The starting design is a 90-residue helical minibinder that lays its first two helices against the loops and strands of its target, a Rieske domain-containing protein from Actinomycetota.

Target sequence: MTSGVPSAQTAKADSYQRICGVSDVGEGKAVGLEIDGHPIMVVHTEGRYFALRDVCSHAEVALSDGEIEGCTVECWLHGSRFDLRTGTPLELPATEPVQTYAVQVSGDDILVALTPPLK

Starting binder: SKRLEYKLMRIYLALKDLKSFVKLVKEVKEGKGDIKKMERFKKRIRYNIEHADEPLKSLYKELLKKIEEEDYEEGLKAMRKIVDYIVKNQ

Backbone model:
């Protein structure tokens, strides 16, 4: 394992799969999807796409129903806020991170690697 | 202690909800209201109704009623009653 992996998350090329189209996730929007039993939130904000587990780490509600503000999401239930780049909680009550996934855009497609990213 | 942490968290969340609602009402009064933000706040209130005991459950029901009636002055009063109750009963 290597330390110092760039903030942008990557995965093996053959582990990416199409989750939705770029037209499905407008700027400032989040969409909740389920792929192979995994709840995934895809977010488009500040010109970037992010993919996270679509479950708040404090309570089992969908993060995609929350508010996107810059590169953060705020859970609707108790207002936990998470950094979309790292999944790190930024505001209580959450104290545990949310799983993030590598994402790529290929043409009009958004691709996500469901294999957990390298630490 | 964990008891003190729970009490402080409950008060913190109540104040955060009040701040959020004040902001939402201000935005509506300024013609900048966001339907999705208000619906999200109402979703939180509905959850609280389902999970609270009396008298807090009834206080949340009154708040929701005032929001649905778009009576935001009375909604703010209802929200302050909720905060007062939570602060006094920790």

All structures and outcomes here come from prediction, with no affinity measured.

On binder helix 1, Met9, Tyr12 and Leu13 cover a patch formed by target His78, Leu92 and Pro93, while Lys16 pairs with target Glu91. On helix 2, Arg40, Lys43, Arg44 and Tyr47 gather around target Trp76 and Leu77, and both arginines hydrogen-bond to the target backbone. Binder Lys37 and Lys43 form salt bridges with target Glu67 and Asp65, respectively. This design is the first baseline.

## Variant 1: position 40

After Arg40→Ser, the binder is predicted to show a large loss in affinity relative to the baseline. Arg40 hydrogen-bonds to the backbone of target Asp65 and Gly66 and lies against Gly66, Glu67 and Trp76. Serine is probably too short to do either, and the variant finds no reliable placement. Arg40 stays.

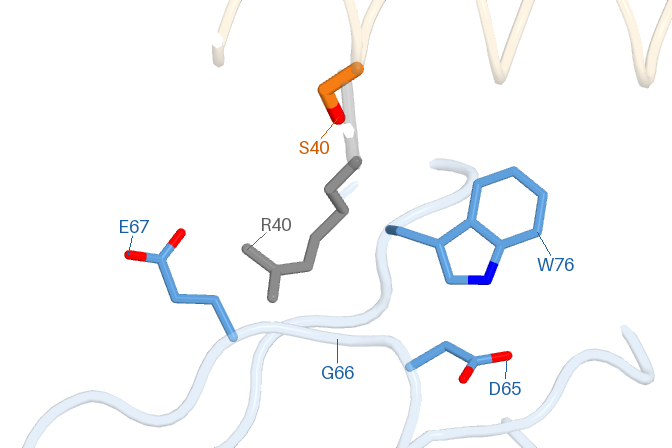
Arg40→Ser, with the old side chain in gray, the new one in orange, and target Asp65, Gly66, Glu67 and Trp76 in blue. Here and below, any dashes link polar atoms that lie close in one sampled model; the text counts only contacts that most of the models share.

## Variant 2: position 16

Carrying Lys16→His, the binder is expected to bind worse than the baseline. Lys16 rests on target Gly79 and pairs with Glu91. Histidine, shorter and mostly neutral, would likely give up that salt bridge, though its placement is uncertain. The lysine is retained.

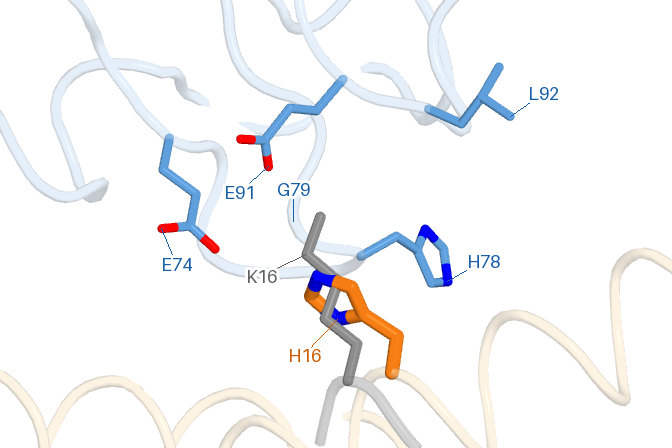
Lys16→His beside target His78, Gly79 and Glu91.

## Variant 3: positions 12, 43 and 44

The modeled complex suggests that Tyr12→Leu/Lys43→Met/Arg44→Tyr greatly loosens binding. In the baseline, Tyr12 touches target Leu92, Lys43 pairs with target Asp65, and Arg44 hydrogen-bonds to the backbone of target Trp76 and Leu77. No dependable pose emerges, so blaming the loss of polar anchors is an inference. The set is dropped.

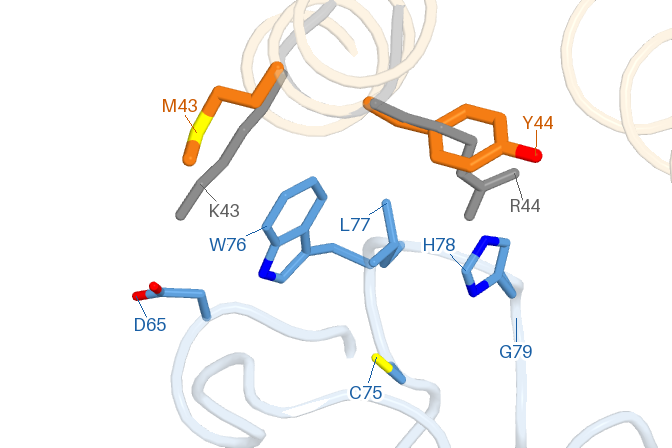
Lys43→Met/Arg44→Tyr overlaid on the baseline pose near target Asp65, Trp76 and Leu77.

## Variant 4: positions 13, 37 and 44

On prediction, the Leu13→Asn/Lys37→His/Arg44→Met variant may well bind far less tightly than the baseline, which stands. A polar amide replaces the leucine against target His78 and Pro93, the charge facing target Glu67 largely disappears, and methionine cannot donate arginine's hydrogen bonds. Any of these could matter, and the docking is too uncertain to separate them.

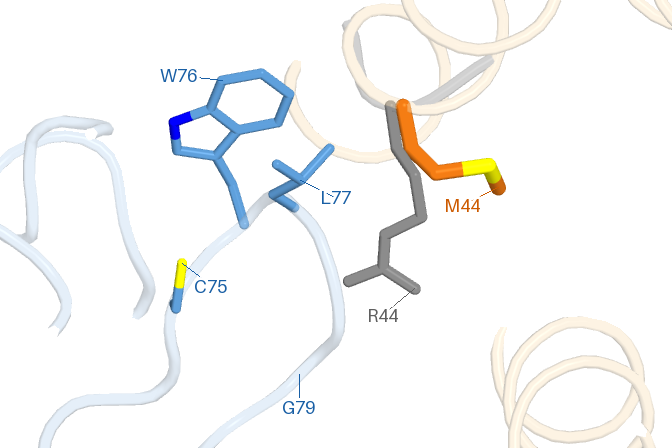
Arg44→Met overlaid on the baseline pose beside target Trp76 and Leu77.

## Variant 5: positions 43 and 44

After Lys43→Ile/Arg44→Lys, computed affinity falls far below the baseline, and neither replacement is kept. Isoleucine cannot pair with target Asp65. Lysine preserves the charge at 44 but lacks the broad guanidinium group that suits the target's backbone carbonyls. With no trustworthy pose, both explanations remain tentative.

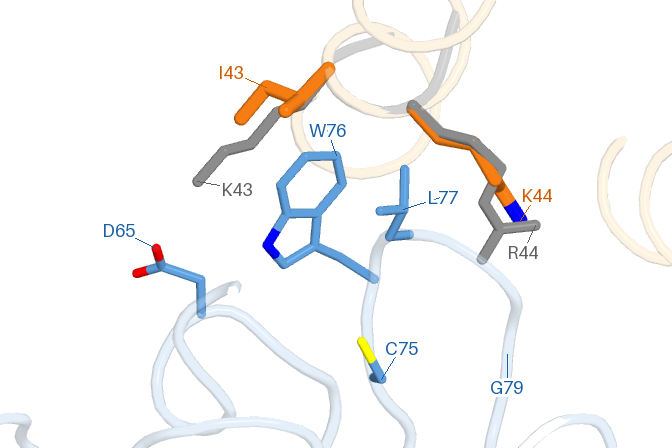
Lys43→Ile/Arg44→Lys superposed on the baseline pose, with target Asp65, Trp76 and Leu77.

## Variant 6: positions 9, 40 and 44

Carrying Met9→Glu/Arg40→Tyr/Arg44→His, the binder is predicted to bind far worse, and it has no well-defined pose. A carboxylate seems ill suited to Met9's nonpolar site on target Leu92 and Pro93, and rigid rings are unlikely to reproduce the arginines' backbone hydrogen bonds. The baseline is unchanged.

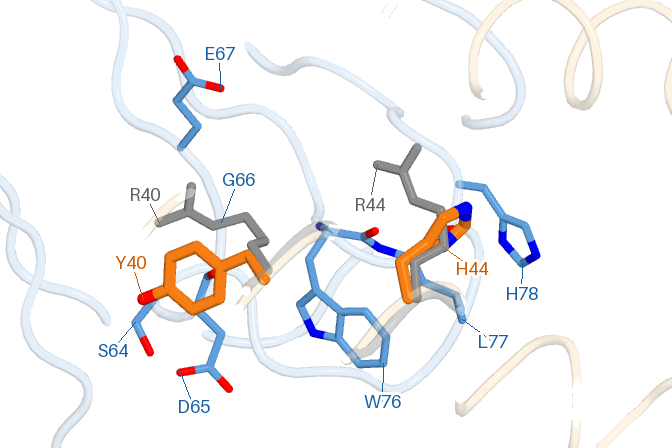
Arg40→Tyr/Arg44→His laid onto the baseline pose near target Asp65, Gly66, Trp76 and Leu77.

## Variant 7: positions 37, 43 and 47

Modeling suggests that Lys37→His/Lys43→Ser/Tyr47→Ile sharply weakens binding, so the set is discarded. It removes the lysines paired with target Glu67 and Asp65, along with the ring covering target Trp76 and Leu77. Both charge pairing and packing presumably suffer, although the new contacts cannot be read reliably.

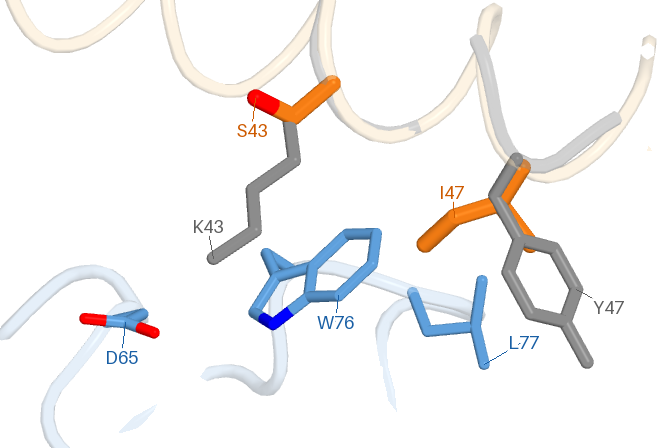
Lys43→Ser/Tyr47→Ile overlaid on the baseline pose, with target Asp65, Trp76 and Leu77.

## Variant 8: positions 9, 16 and 40

Taken as a whole, the Met9→Arg/Lys16→Ser/Arg40→Glu variant is expected to bind far less tightly than the baseline, and is set aside. It puts a charge at a nonpolar contact, removes the partner of target Glu91, and offers an acid to the carbonyls that Arg40 engaged. Repulsion is plausible, but no convincing pose is available to show it.

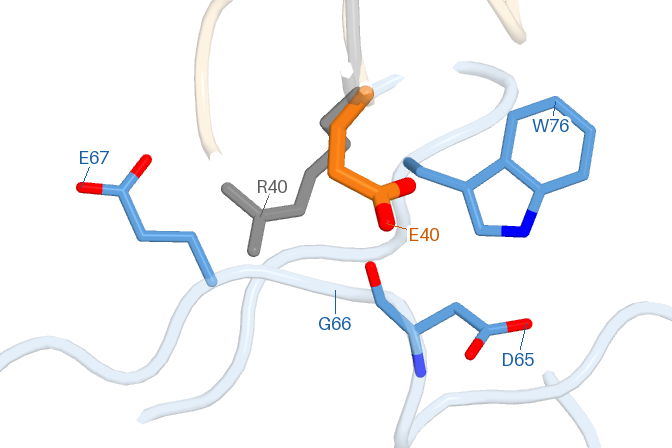
Arg40→Glu superposed on the baseline pose beside target Asp65, Gly66, Glu67 and Trp76.

## Variant 9: positions 20 and 61

After Ser20→Lys/Lys61→Glu, the binder shows a predicted gain in affinity over the baseline. Ser20 has no lasting contact, whereas Lys20 reaches from helix 1 to form salt bridges with target Glu67 and Glu74, apparently outweighing the nearby positive charge of target Arg81. Position 61, on helix 3, stays off the interface. Lys20 is the likelier cause, though it is not tested alone. Both replacements enter the baseline.

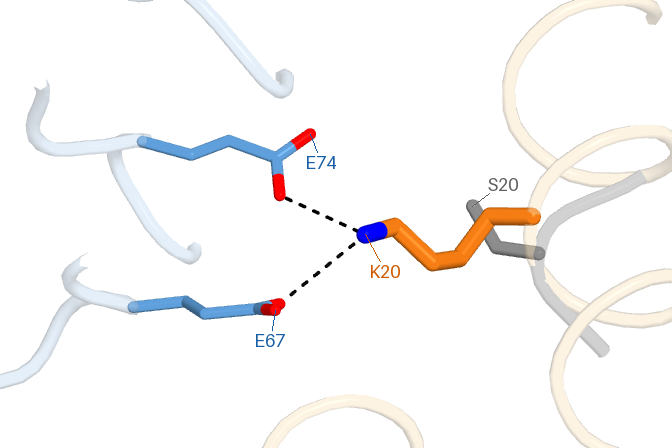
Ser20→Lys with target Glu67 and Glu74.

## Variant 10: positions 40 and 44

Carrying Arg40→Ser/Arg44→Asn, the binder is computed to bind far worse than the new baseline and no longer docks convincingly. These short polar side chains probably cannot reach the target backbone or cover Trp76 as the arginines do. Even with Lys20 present the loss is severe, and both arginines stay.

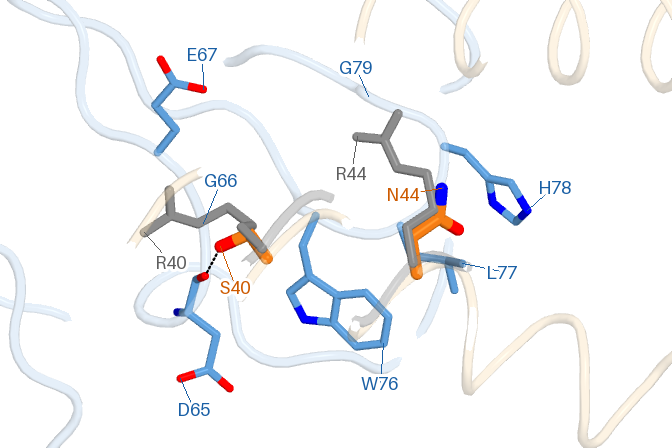
Arg40→Ser/Arg44→Asn near target Asp65, Gly66, Trp76 and Leu77.

## Variant 11: positions 13, 37 and 47

The modeled complex suggests that Leu13→Phe/Lys37→Asn/Tyr47→Val loosens binding. Phe13 keeps target Pro93 but loses His78, Asn37 touches target Glu67 without a salt bridge, and Val47 still meets target Trp76 and Leu77. Elsewhere, binder Lys43 loses its pairing with target Asp65, while binder Lys23 gains one with Glu67. That gain seems insufficient, and the baseline holds.

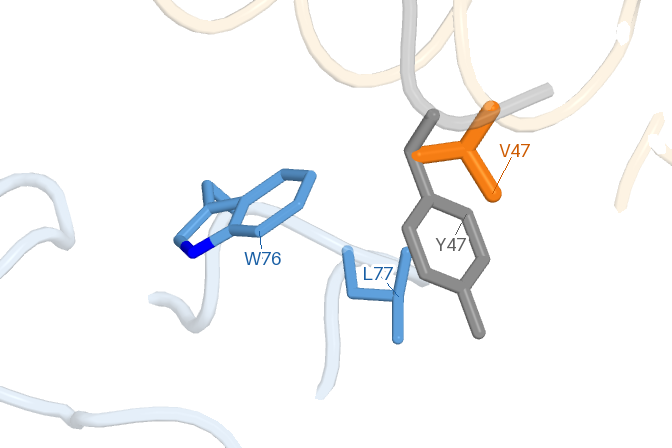
Tyr47→Val against target Trp76 and Leu77.

## Variant 12: positions 13, 37 and 40

By the calculation, the Leu13→Val/Lys37→Gly/Arg40→Glu variant may well bind far less tightly, and it is not adopted. Its pose is unresolved, but valine offers less reach toward target His78 and Pro93, glycine removes a salt bridge and may destabilize helix 2, and Glu40 would face an acidic stretch of the target.

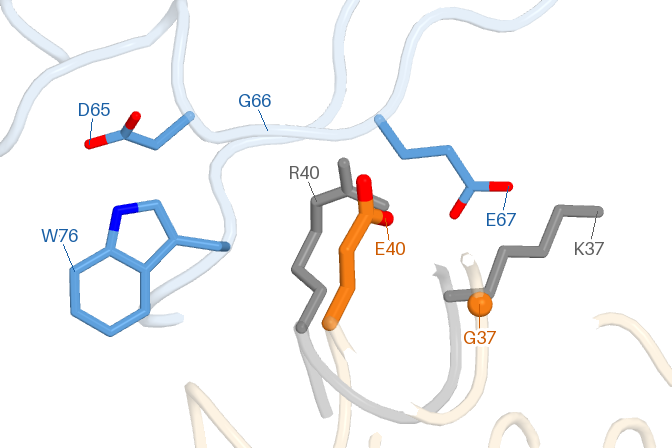
Lys37→Gly/Arg40→Glu beside target Asp65, Gly66, Glu67 and Trp76.

## Variant 13: positions 16 and 44

After Lys16→Ser/Arg44→Lys, the binder is expected to lose much of its affinity. Ser16 gives up the salt bridge to target Glu91 and the hydrogen bond this baseline makes to the backbone of target Gly79. Lys44 still lies against target Trp76 and Leu77 but no longer bonds to their backbone, suggesting that charge alone does not replace arginine. Binder Lys20 also loses its pairing with target Glu67. Neither replacement is kept.

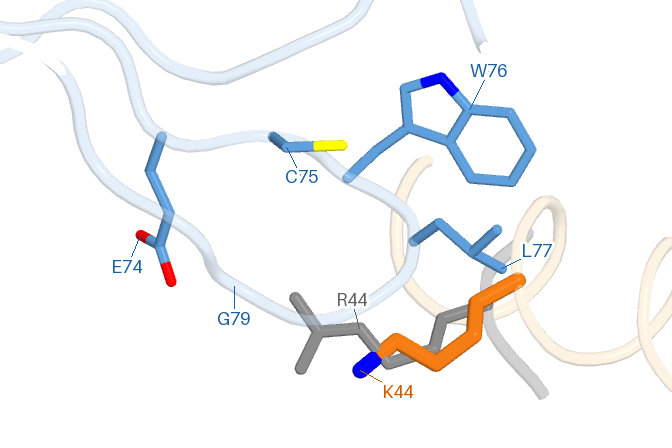
Arg44→Lys near target Cys75, Trp76 and Leu77.

## Variant 14: position 67

Carrying Ile67→Leu, the binder is predicted to bind better than the baseline. This binder residue sits on helix 3 and makes no persistent target contact in either form, so the contacts do not explain the gain. A subtle change in helix packing is possible. Leu67 joins the baseline.

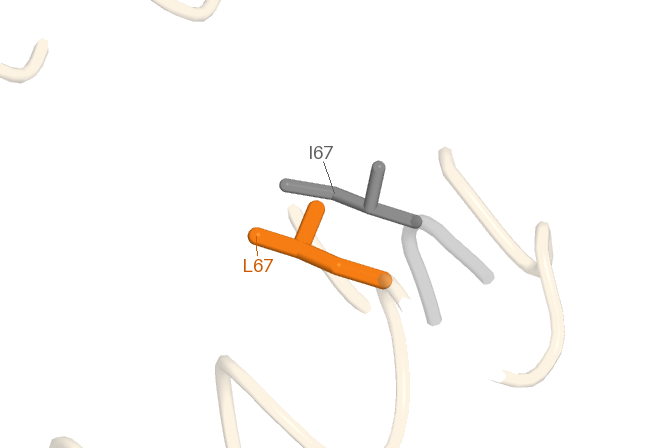
Binder Ile67→Leu, with no target residue near enough to draw.

## Variant 15: positions 20, 37 and 87

The modeled complex suggests that Lys20→Glu/Lys37→Arg/Val87→Ile greatly loosens binding. Arg37 preserves the salt bridge to target Glu67, and position 87, on helix 4, remains off the interface. Glu20, however, trades salt bridges with target Glu67 and Glu74 for a like-charge approach to Glu74, making it the leading suspect. Binder Met9 also slips off target Leu92. The baseline stays.

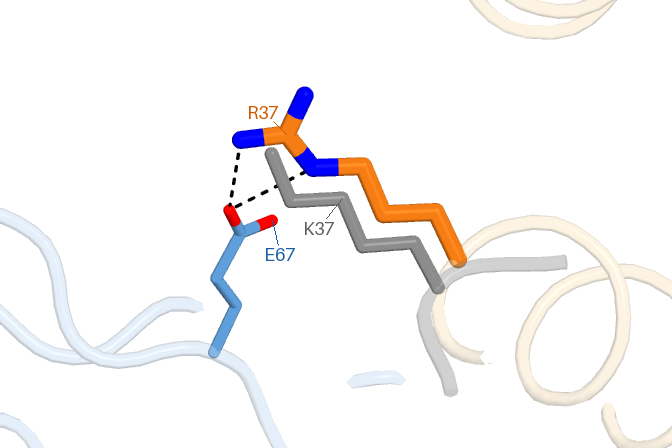
Lys37→Arg beside target Glu67.

## Variant 16: positions 12, 43 and 47

The Tyr12→Ile/Lys43→Tyr/Tyr47→Met variant may well bind far less tightly, according to the prediction, and is dropped. It removes the rings that meet target Leu92, Trp76 and Leu77, plus the charge paired with target Asp65. Hydrophobic bulk apparently does not compensate, though no firm pose shows why.

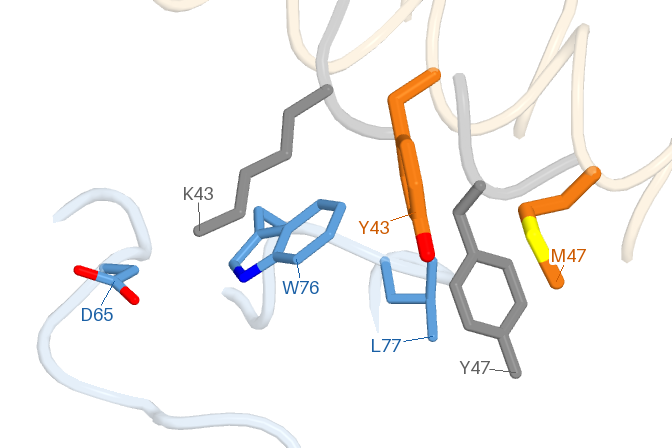
Lys43→Tyr/Tyr47→Met with target Asp65, Trp76 and Leu77.

## Variant 17: positions 12 and 40

After Tyr12→His/Arg40→Val, predicted affinity drops steeply and the binder's placement becomes uncertain. Histidine offers target Leu92 a smaller, more polar ring, and valine's side chain cannot hydrogen-bond to target Asp65 or Gly66. Given variant 1, losing Arg40 could be enough. The baseline is retained.

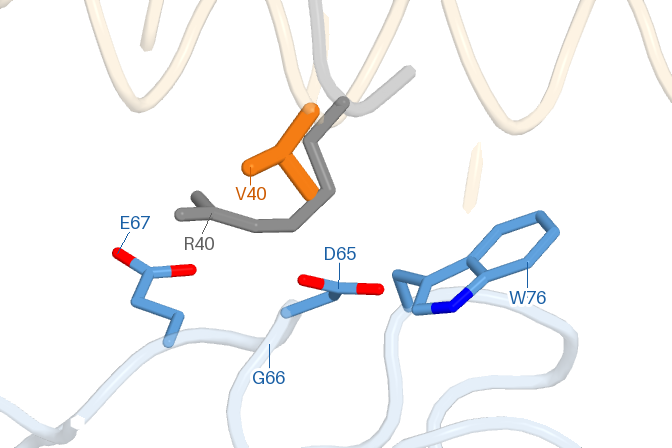
Arg40→Val near target Asp65, Gly66, Glu67 and Trp76.

## Variant 18: positions 6, 21 and 35

Carrying Tyr6→Glu/Phe21→Leu/Ile35→Val, the binder is computed to bind better than the baseline. Positions 6 and 21 on helix 1 and 35 on helix 2 have no stable target contact before or after. The only new feature is binder Lys20 approaching the like-charged target Arg81, which does not explain a gain. All three replacements are carried forward, with none individually credited.

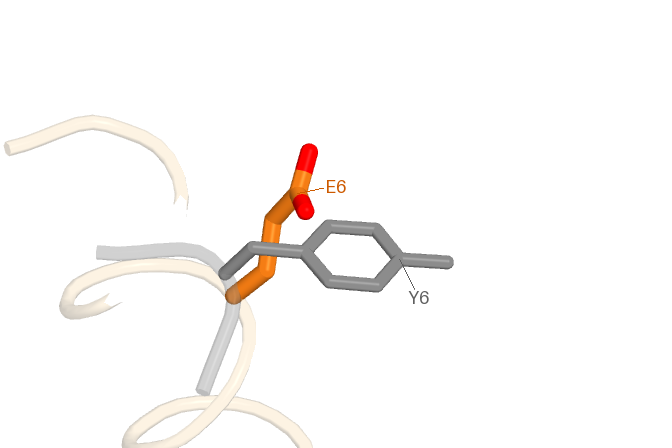
Tyr6→Glu, with no target residue close enough to show.

## The resulting design

The best design is variant 18, which combines Tyr6→Glu/Ser20→Lys/Phe21→Leu/Ile35→Val/Lys61→Glu/Ile67→Leu and is predicted to bind far better than the start, with a confidently modeled interface.

Final binder: SKRLEEKLMRIYLALKDLKKLVKLVKEVKEGKGDVKKMERFKKRIRYNIEHADEPLKSLYEELLKKLEEEDYEEGLKAMRKIVDYIVKNQ

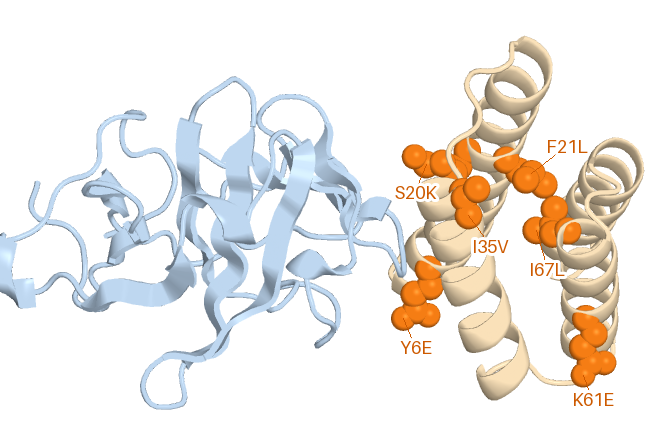
The whole final complex, with the target in pale blue, the binder in pale orange, and side chains that differ from the start as orange spheres.

## What this target wants

The predictions favor arginines at binder positions 40 and 44, long enough to lie against target Trp76 while hydrogen-bonding to the target backbone. The case for Arg40 rests on a single replacement as well as combinations, whereas Arg44 is only ever changed alongside other residues.

They also favor long, positive side chains facing the target's acids: Lys16 toward Glu91, Lys20 toward Glu67 and Glu74, Lys37 toward Glu67, and Lys43 toward Asp65. In the final model, binder Lys23 also pairs with target Glu69. Nonpolar or aromatic side chains complete the interface, with Met9, Tyr12 and Leu13 over target His78, Leu92 and Pro93, and Tyr47 over target Trp76 and Leu77, although none of these four is tested alone.

The predictions disfavor acids at 20 or 40, shortening or neutralizing the basic anchors, and trading them for hydrophobic bulk. With that binding face preserved, replacements outside it can improve predicted binding for reasons the contacts do not reveal.